Refining a minibinder against the chaperone SycN

The starting design is an 85-residue minibinder that sits across strands and a helical face of SycN, a type III secretion chaperone from Comamonas. Every structure and outcome described here comes from computation, not from experiment.

Target sequence: MSMEQALADLGHRIGIAALAPGPNDSLQLRFASGAALGVARQGEQVVVHLSEPVAAHEATVLLLRAMKRAALPEAGAAAIQPGLFSADGQDWLVLALRLAEQGLGARELEQAMQGLQTLLQRLRSD

Starting design: MLKITDKVVFKLANGEKNALIKTEKGDPAQIFPADENNNVIPLGDEEVSDSESLKSLEELKELIKKEFGDFYKEIGRDPDEFELV

The two are predicted to dock like this:
């Protein structure tokens, strides 16, 4: 299943009509919480990423915490890659996950989204 | 479009990589996921902006090296498992 079909099916499951990648083979959703979900094709893979604004004084600490959790064996089923960047006058902590596009479905996308959200919540509760 | 002028890639014990980059706007550095070929994984059409919370590329590189050296010793792993690629 392609990324386009997986997103369309996901849209039906979560009630978002016409969920589809844009011209750059990517999609971004902004939530009321301020968090941003991204889905983008990169070669034979689909990158799912969840980011949220972080306070300037905690940005580096949260990044290091995320990197240390990602470095431990079996922190989760899939290898998560954290990042930190500045955009729109805010610092964003991002967690990214790469999935093979071959065989990708809405269930796999939803599971990836939930896994990223769970880890992001855990980083803040330390 | 992100134009990278400097890049340092870190490989973690789980095999995944992060890229510490500097763009043509200079410091401060940004950190992105990286793929198996050491390419930055772009996360949208981000316009890099100034931030007082982010460090220069060299400062952040040295901080990460120190923190992971200490971290690996603390959990009983070889500090040399942290790699610059």
């Amino acid at each position: 299943m392609s990324m386009e079909q997986a997103l369309a099916d996901l849209g039906h499951r979560i009630g978002i009509a016409a969920l589809a990648p844009g011209p750059n083979d990517s999609l971004q959703l902004r939530f009321a919480s301020g968090a941003a979900l991204g889905v983008a094709r990169q070669g034979e893979q689909v990158v799912v990423h969840l980011s949220e604004p972080v306070a300037a004084h905690e940005a580096t600490v949260l990044l290091l915490r995320a990197m240390k959790r990602a470095a431990l064996p079996e922190a989760g089923a899939a290898a998560i890659q954290p990042g930190l960047f500045s955009a729109d006058g805010q610092d964003w902590l991002v967690l990214a996950l790469r999935l093979a596009e071959q065989g990708l479905g809405a269930r796999e996308l939803e599971q990836a989204m939930q896994g990223l959200q769970t880890l992001l919540q855990r980083l803040r509760s330390d | 479009m992100l134009k990278i002028t400097d890049k340092v890639v870190f490989k973690l014990a789980n095999g995944e990589k992060n890229a510490l980059i500097k763009t043509e706007k200079g410091d401060p550095a940004q950190i992105f996921p990286a793929d198996e070929n050491n390419n930055v994984i772009p996360l949208g059409d981000e316009e890099v902006s100034d931030s007082e919370s982010l460090k220069s590329l060299e400062e952040l590189k040295e901080l990460i090296k120190k923190e992971f050296g200490d971290f690996y010793k603390e959990i009983g792993r070889d500090p040399d498992e942290f790699e610059l690629v």

The binder's third strand pairs with a target strand: Ile31 forms backbone hydrogen bonds with target Leu84, while Gln30 and Phe32 lie against target Phe85. The binder's helix covers target Leu64, Met67, Lys68 and Leu72, and a long binder loop runs past target Val47, His49, Ser86 and Asp91. Each design is compared with the baseline, the best design up to that point.

The first design, P33K with V40R, ranks far lower than the start. Binder Pro33 rests against target Gln81 in the baseline, and Val40 only grazes target Gln42. The variant has no reliable pose, so neither of the long, positively charged side chains can be singled out.

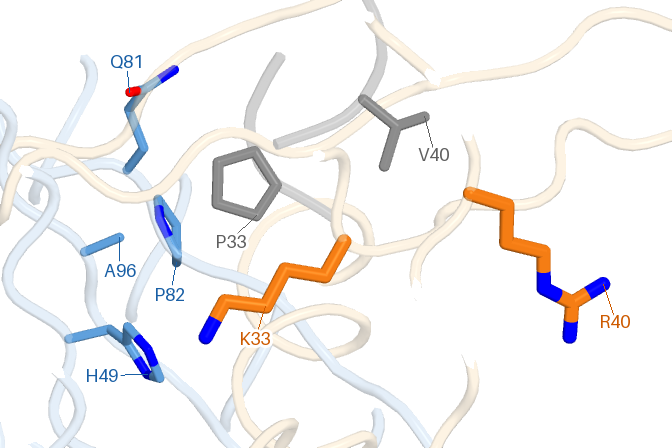
P33K and V40R laid onto the earlier pose near target His49, Gln81, Pro82 and Ala96, with old side chains gray, new ones orange and target residues blue. These views use one predicted model apiece and draw its polar contacts as dashes; the description keeps to bonds found in a majority of the models.

Combining L12V, A13L, E16D and P33E brings a large predicted loss. In the baseline, binder Leu12 and, faintly, Ala13 meet target Ala71, while Glu16 forms a salt bridge with target Arg98. The shorter aspartate might not reach as far, but no dependable pose emerges to check this. Both failed designs replace Pro33 with a charged residue, which casts suspicion on that change without isolating it.

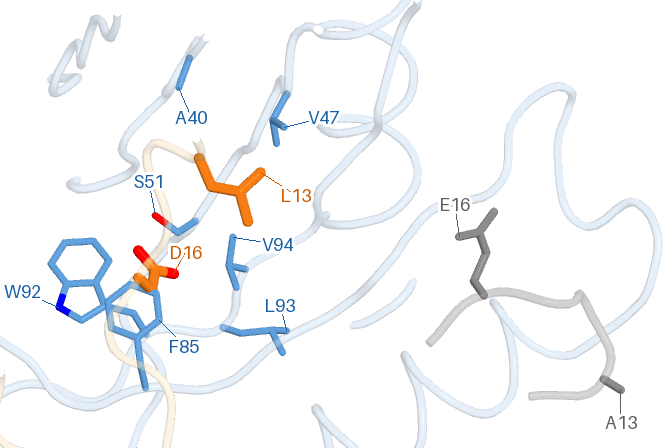
E16D and A13L laid onto the earlier pose, with target residues including Ala40, Val47, Phe85 and Val94.

I31P with A34E is predicted to be severely damaging. Binder Ile31 normally contacts target Leu63 and Gly83 besides pairing with Leu84, and the backbone of Ala34 bonds to target Gln81. Proline has no backbone NH to donate, so it plausibly breaks the strand pairing, although the complex is too uncertain to show this and Glu34 may contribute.

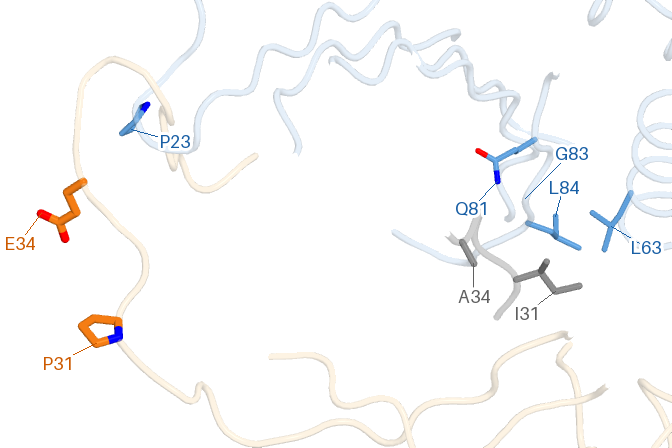
I31P and A34E laid onto the earlier pose near target Leu63, Gln81, Gly83 and Leu84.

The single substitution L60M is predicted to bind better. Leu60, in the binder's helix, has no lasting contact with the target, whereas methionine reaches target Thr60. Its longer, unbranched side chain probably bridges a gap that leucine cannot. This design becomes the baseline.

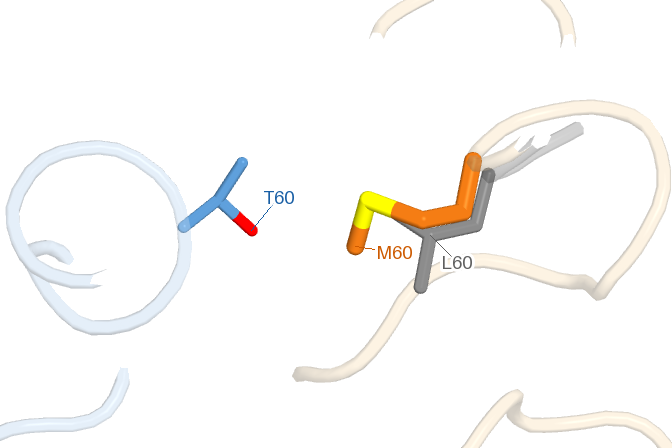
L60M beside target Thr60.

L43P together with F68D ranks much lower. Binder Leu43 had contacted target His49 and Val94, with a backbone hydrogen bond to His49, and Phe68 had covered target Met67 and Lys68. Neither replacement holds on to the target, and the binder adopts another pose. Stripping hydrophobic contacts from both the loop and the helix is a likely cause.

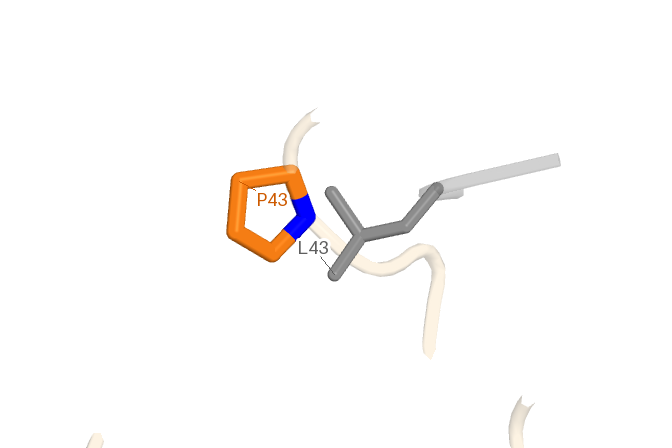
L43P, with the old binder laid onto the new pose and no target residue close enough to draw.

A13S with F71V is expected to hurt badly. Binder Ala13 has only a slight contact with target Ala71, while the ring of Phe71 spans target Lys68 and Leu72. Valine covers much less surface, making it the likelier culprit, but the variant cannot be placed with confidence and the substitutions are not separated.

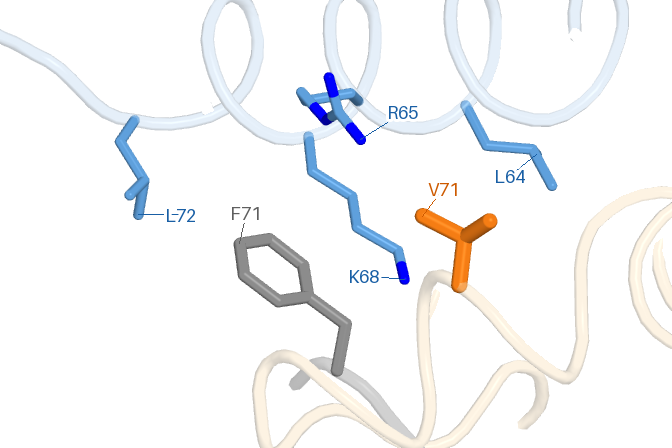
F71V laid onto the earlier pose near target Leu64, Arg65, Lys68 and Leu72.

N18A is predicted to be tolerated, with little change in rank. Binder Asn18 donates a hydrogen bond to the backbone of target Pro82, which alanine merely brushes. That bond appears dispensable, perhaps because water can satisfy the same groups. With no gain, the baseline stays.

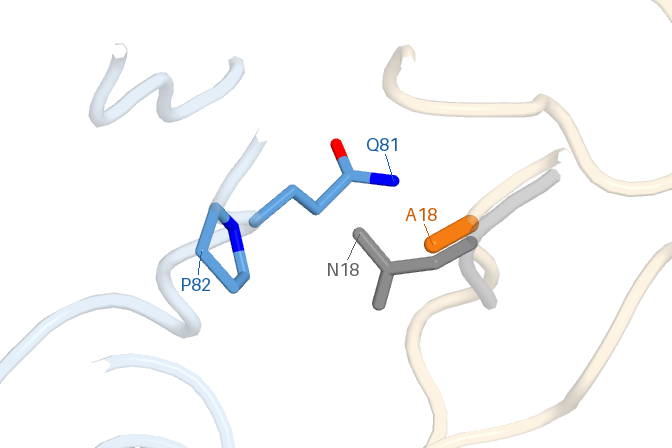
N18A beside target Gln81 and Pro82.

The pair L12S and E46I yields a predicted gain. Binder Ser12 keeps leucine's contact with target Ala71. In the long loop, Glu46 has no persistent contact in the current baseline, but isoleucine settles against target Phe85, a natural partner for a nonpolar side chain. Binder Ser49 also gains a hydrogen bond to target Ser86, while the Glu16 salt bridge and Leu43 backbone bond disappear. The new hydrophobic contact may explain the gain, though it is not tested alone. Both substitutions are carried forward.

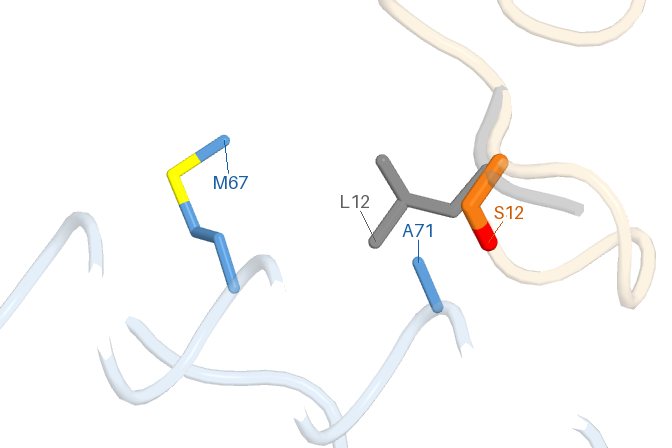
L12S near target Met67 and Ala71.

With F32M and F68M, the design is predicted to bind far worse. Binder Phe32 lies against target Phe85, and Phe68 against target Met67, Lys68 and Ala71. Methionine preserves hydrophobicity but exchanges a rigid ring for a flexible chain. No trustworthy pose is found, so the contacts cannot explain the loss.

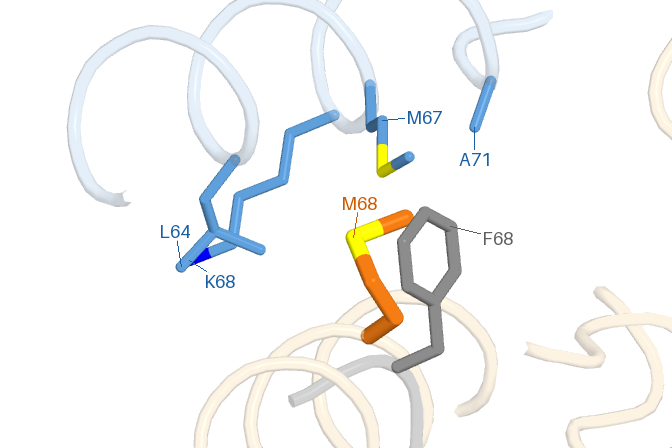
F68M near target Leu64, Met67, Lys68 and Ala71.

A design carrying P28K, I31L, F68M and F71Y ranks higher. Binder Leu31 retains the strand pairing and isoleucine's contacts, and also reaches target Met67. Met68 still meets target Met67 and Lys68 but loses Ala71, and Tyr71 keeps target Lys68 but loses Leu72. Position 28 stays clear of the target, while binder Glu16 recovers its salt bridge to target Arg98. Leucine's added reach is a plausible benefit, but the credit belongs to the group. Evidently Met68 can be accommodated in this setting. All four substitutions enter the baseline.

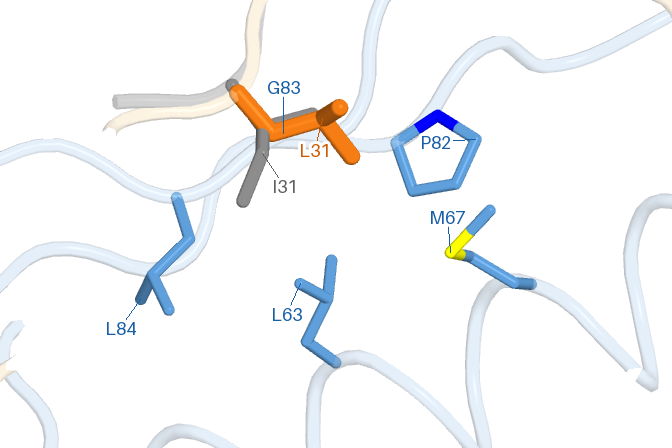
I31L among target Leu63, Met67, Pro82, Gly83 and Leu84.

N38G and D50P together leave the rank essentially unchanged. Binder position 38 is away from the target before and after, and Pro50, like the aspartate, only skims target Ser86. Nearby, binder Ser51 loses its hydrogen bonds and Ser49 gains one to the backbone of target Ala87, suggesting that this loop can trade some polar contacts cheaply. Neither substitution is kept.

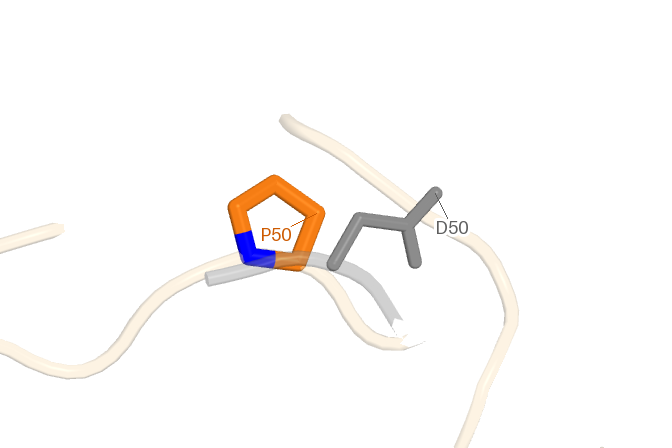
D50P, with no target residue near enough to be shown.

The combination of L31I, D35Y, I64F and I75L is expected to hurt considerably. Returning to Ile31 gives up that residue's contact with target Met67. However, binder Tyr35 now lies against target Gln42 and Arg98, where aspartate hardly touched. Phe64 extends from target Met67 to Leu63 and Leu64, and Leu75 keeps the contact with target Leu72. The contacts do not readily explain so large a loss. The bulky rings may crowd the interface, so touching more of the target need not mean fitting it better.

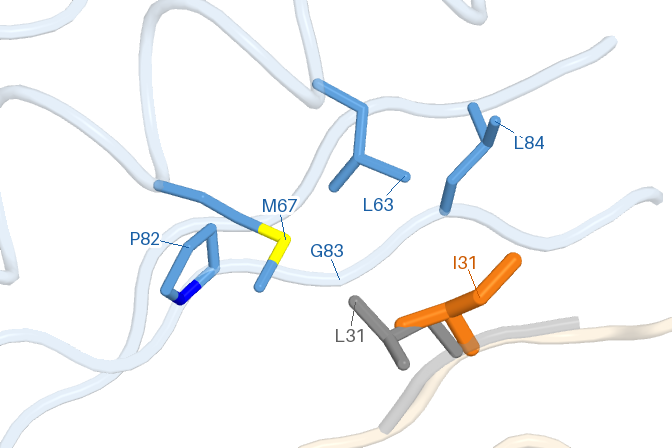
L31I among target Leu63, Met67, Pro82, Gly83 and Leu84.

On its own, Q30L is predicted to be neutral. Like glutamine, binder Leu30 lies against target Phe85, but it cannot hydrogen-bond to the backbone of target Ser86. A more hydrophobic contact may offset the missing bond. The baseline is unchanged.

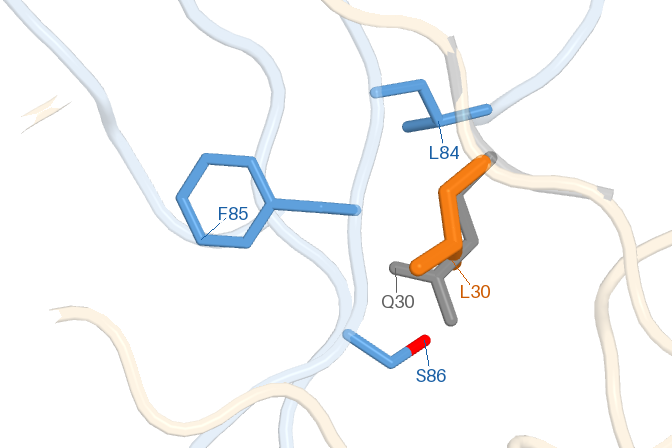
Q30L beside target Leu84, Phe85 and Ser86.

A34Y with L54T produces a predicted loss. Binder Tyr34 keeps alanine's backbone bond to target Gln81 and adds no contact of its own. Thr54 still touches target Leu84 but lacks leucine's reach to Asp91, and binder Ser51 loses its bond to that aspartate, although polar contacts appear elsewhere. The smaller, more polar threonine may anchor the loop less well, but the tyrosine could also be responsible.

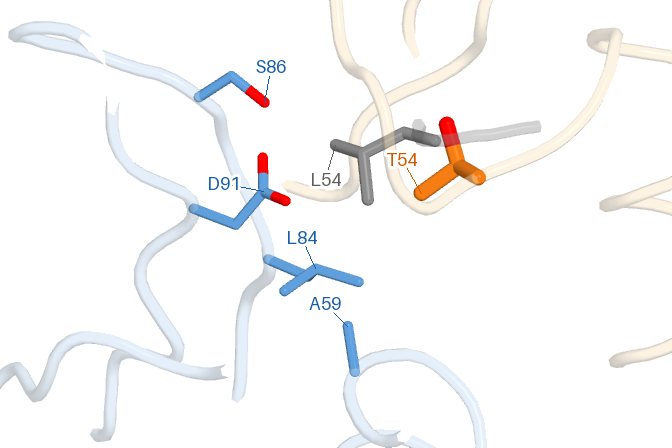
L54T near target Ala59, Leu84, Ser86 and Asp91.

S49E with E67D ranks level with the baseline and is not retained. Binder Glu49 preserves the backbone pairing with target Ser86 and adds hydrogen bonds to the backbones of target Asp88 and Gly89. It also brings a negative charge close to Asp88, which may cancel the benefit. Binder Asp67, though shorter than glutamate, keeps the contact with target Leu64 and the salt bridge to Lys68.

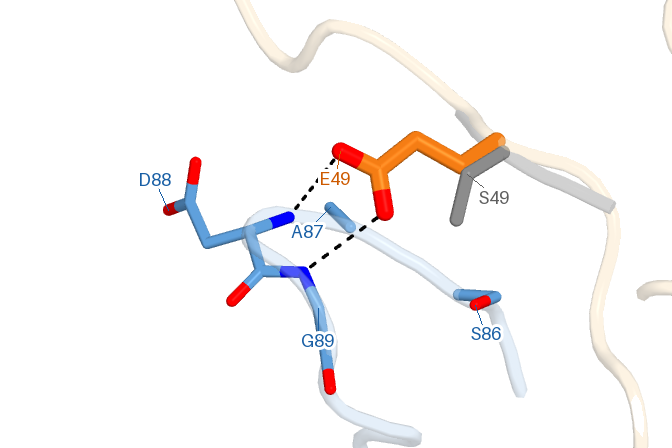
S49E beside target Ser86, Ala87, Asp88 and Gly89.

G69K makes no appreciable predicted difference. Neither glycine nor lysine at this position in the binder's helix engages the target, which probably explains the result. The baseline keeps glycine.

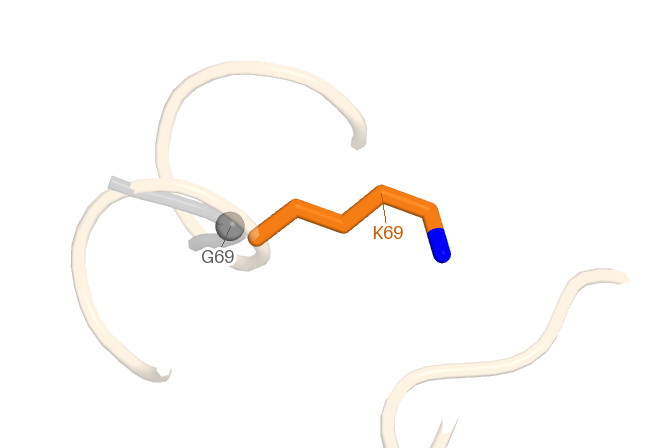
G69K, with no target residue within drawing range.

S51E combined with L54P is predicted to be highly damaging. Binder Ser51 had hydrogen-bonded to target Ser86 and Asp91, whereas glutamate only grazes target Gly89. Pro54 loses leucine's contacts with target Leu84 and Asp91, and binder Ser53 lets go as well. A new salt bridge from binder Lys28 to target Asp91 does not compensate. Charge repulsion and proline's constrained backbone may both help to dislodge the loop.

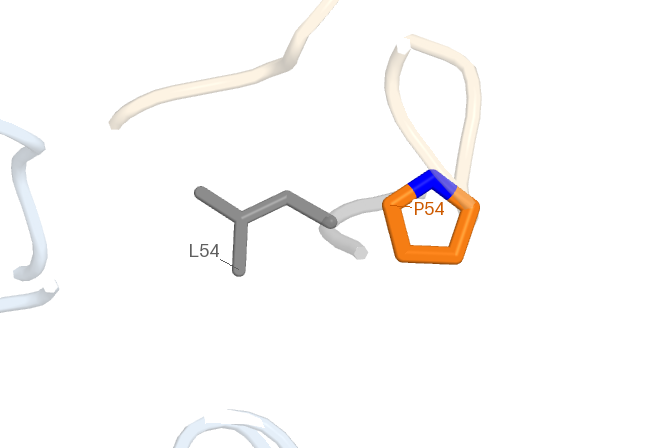
L54P, with the old binder laid onto the new pose and no target residue close enough to draw.

Q30L paired with F32M is predicted to be advantageous. Both binder positions stay against target Phe85, and Leu30 again gives up the bond to target Ser86. Binder Leu43, Val48 and Ser51 now also meet Phe85, while Ile46 leaves it. Since Q30L alone is neutral on this baseline, the gain depends on Met32, by itself or in cooperation with Leu30. Its slimmer side chain may let the loop close around the target's ring. F32M also appeared in a design that failed, so its effect seems to depend on the surrounding sequence. Both substitutions are kept.

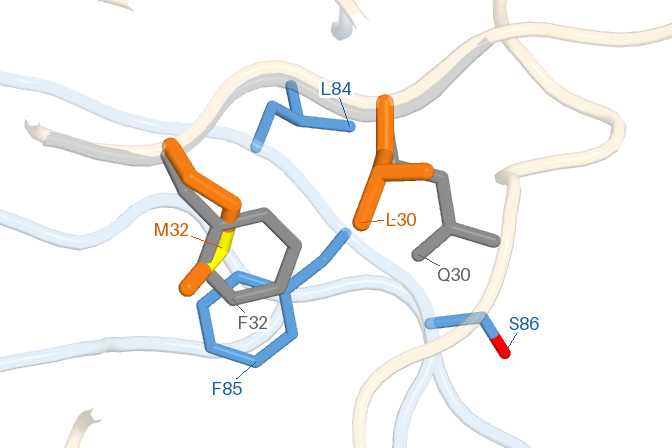
Q30L and F32M beside target Leu84, Phe85 and Ser86.

This last design is the best overall and ranks far higher than the start, with a confidently predicted interface. It carries L12S, P28K, Q30L, I31L, F32M, E46I, L60M, F68M and F71Y.

Final design: MLKITDKVVFKSANGEKNALIKTEKGDKALLMPADENNNVIPLGDIEVSDSESLKSLEEMKELIKKEMGDYYKEIGRDPDEFELV

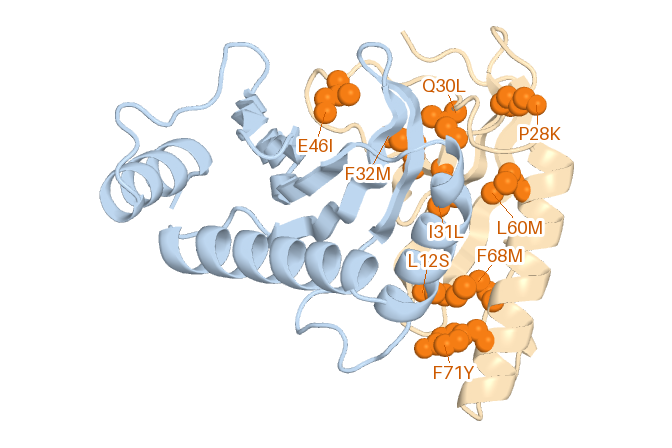
The final complex, with the target pale blue, the binder pale orange and side chains that differ from the start shown as orange spheres.

For this target, the predictions favor a binder strand paired with target Leu84 and flanked by hydrophobic contacts. On one side, binder Leu31 reaches target Leu63 and Met67. On the other, binder Leu30, Met32, Leu43 and Val48 gather around target Phe85. Along the binder's helix, the preferred designs have methionine at 60, hydrophobic residues at 64 and 68, and an aromatic ring at 71 to cover target Lys68 and Leu72. They also keep Pro33 beside target Gln81, Leu54 against target Leu84, small polar residues at 51 and 53 for target Asp91, and acidic partners for the target's charges: binder Glu16 and Glu36 for Arg98, and Glu or Asp at 67 for Lys68.

The predictions give little weight to the side-chain hydrogen bonds of binder Asn18 and Gln30. They disfavor designs with proline at 31, 43 or 54, a charge at 33 or 68, glutamate at 51, valine at 71, or added rings at 34, 35 and 64. Each of those warnings comes from substitutions made in combination, so it marks a risk rather than a proven cause.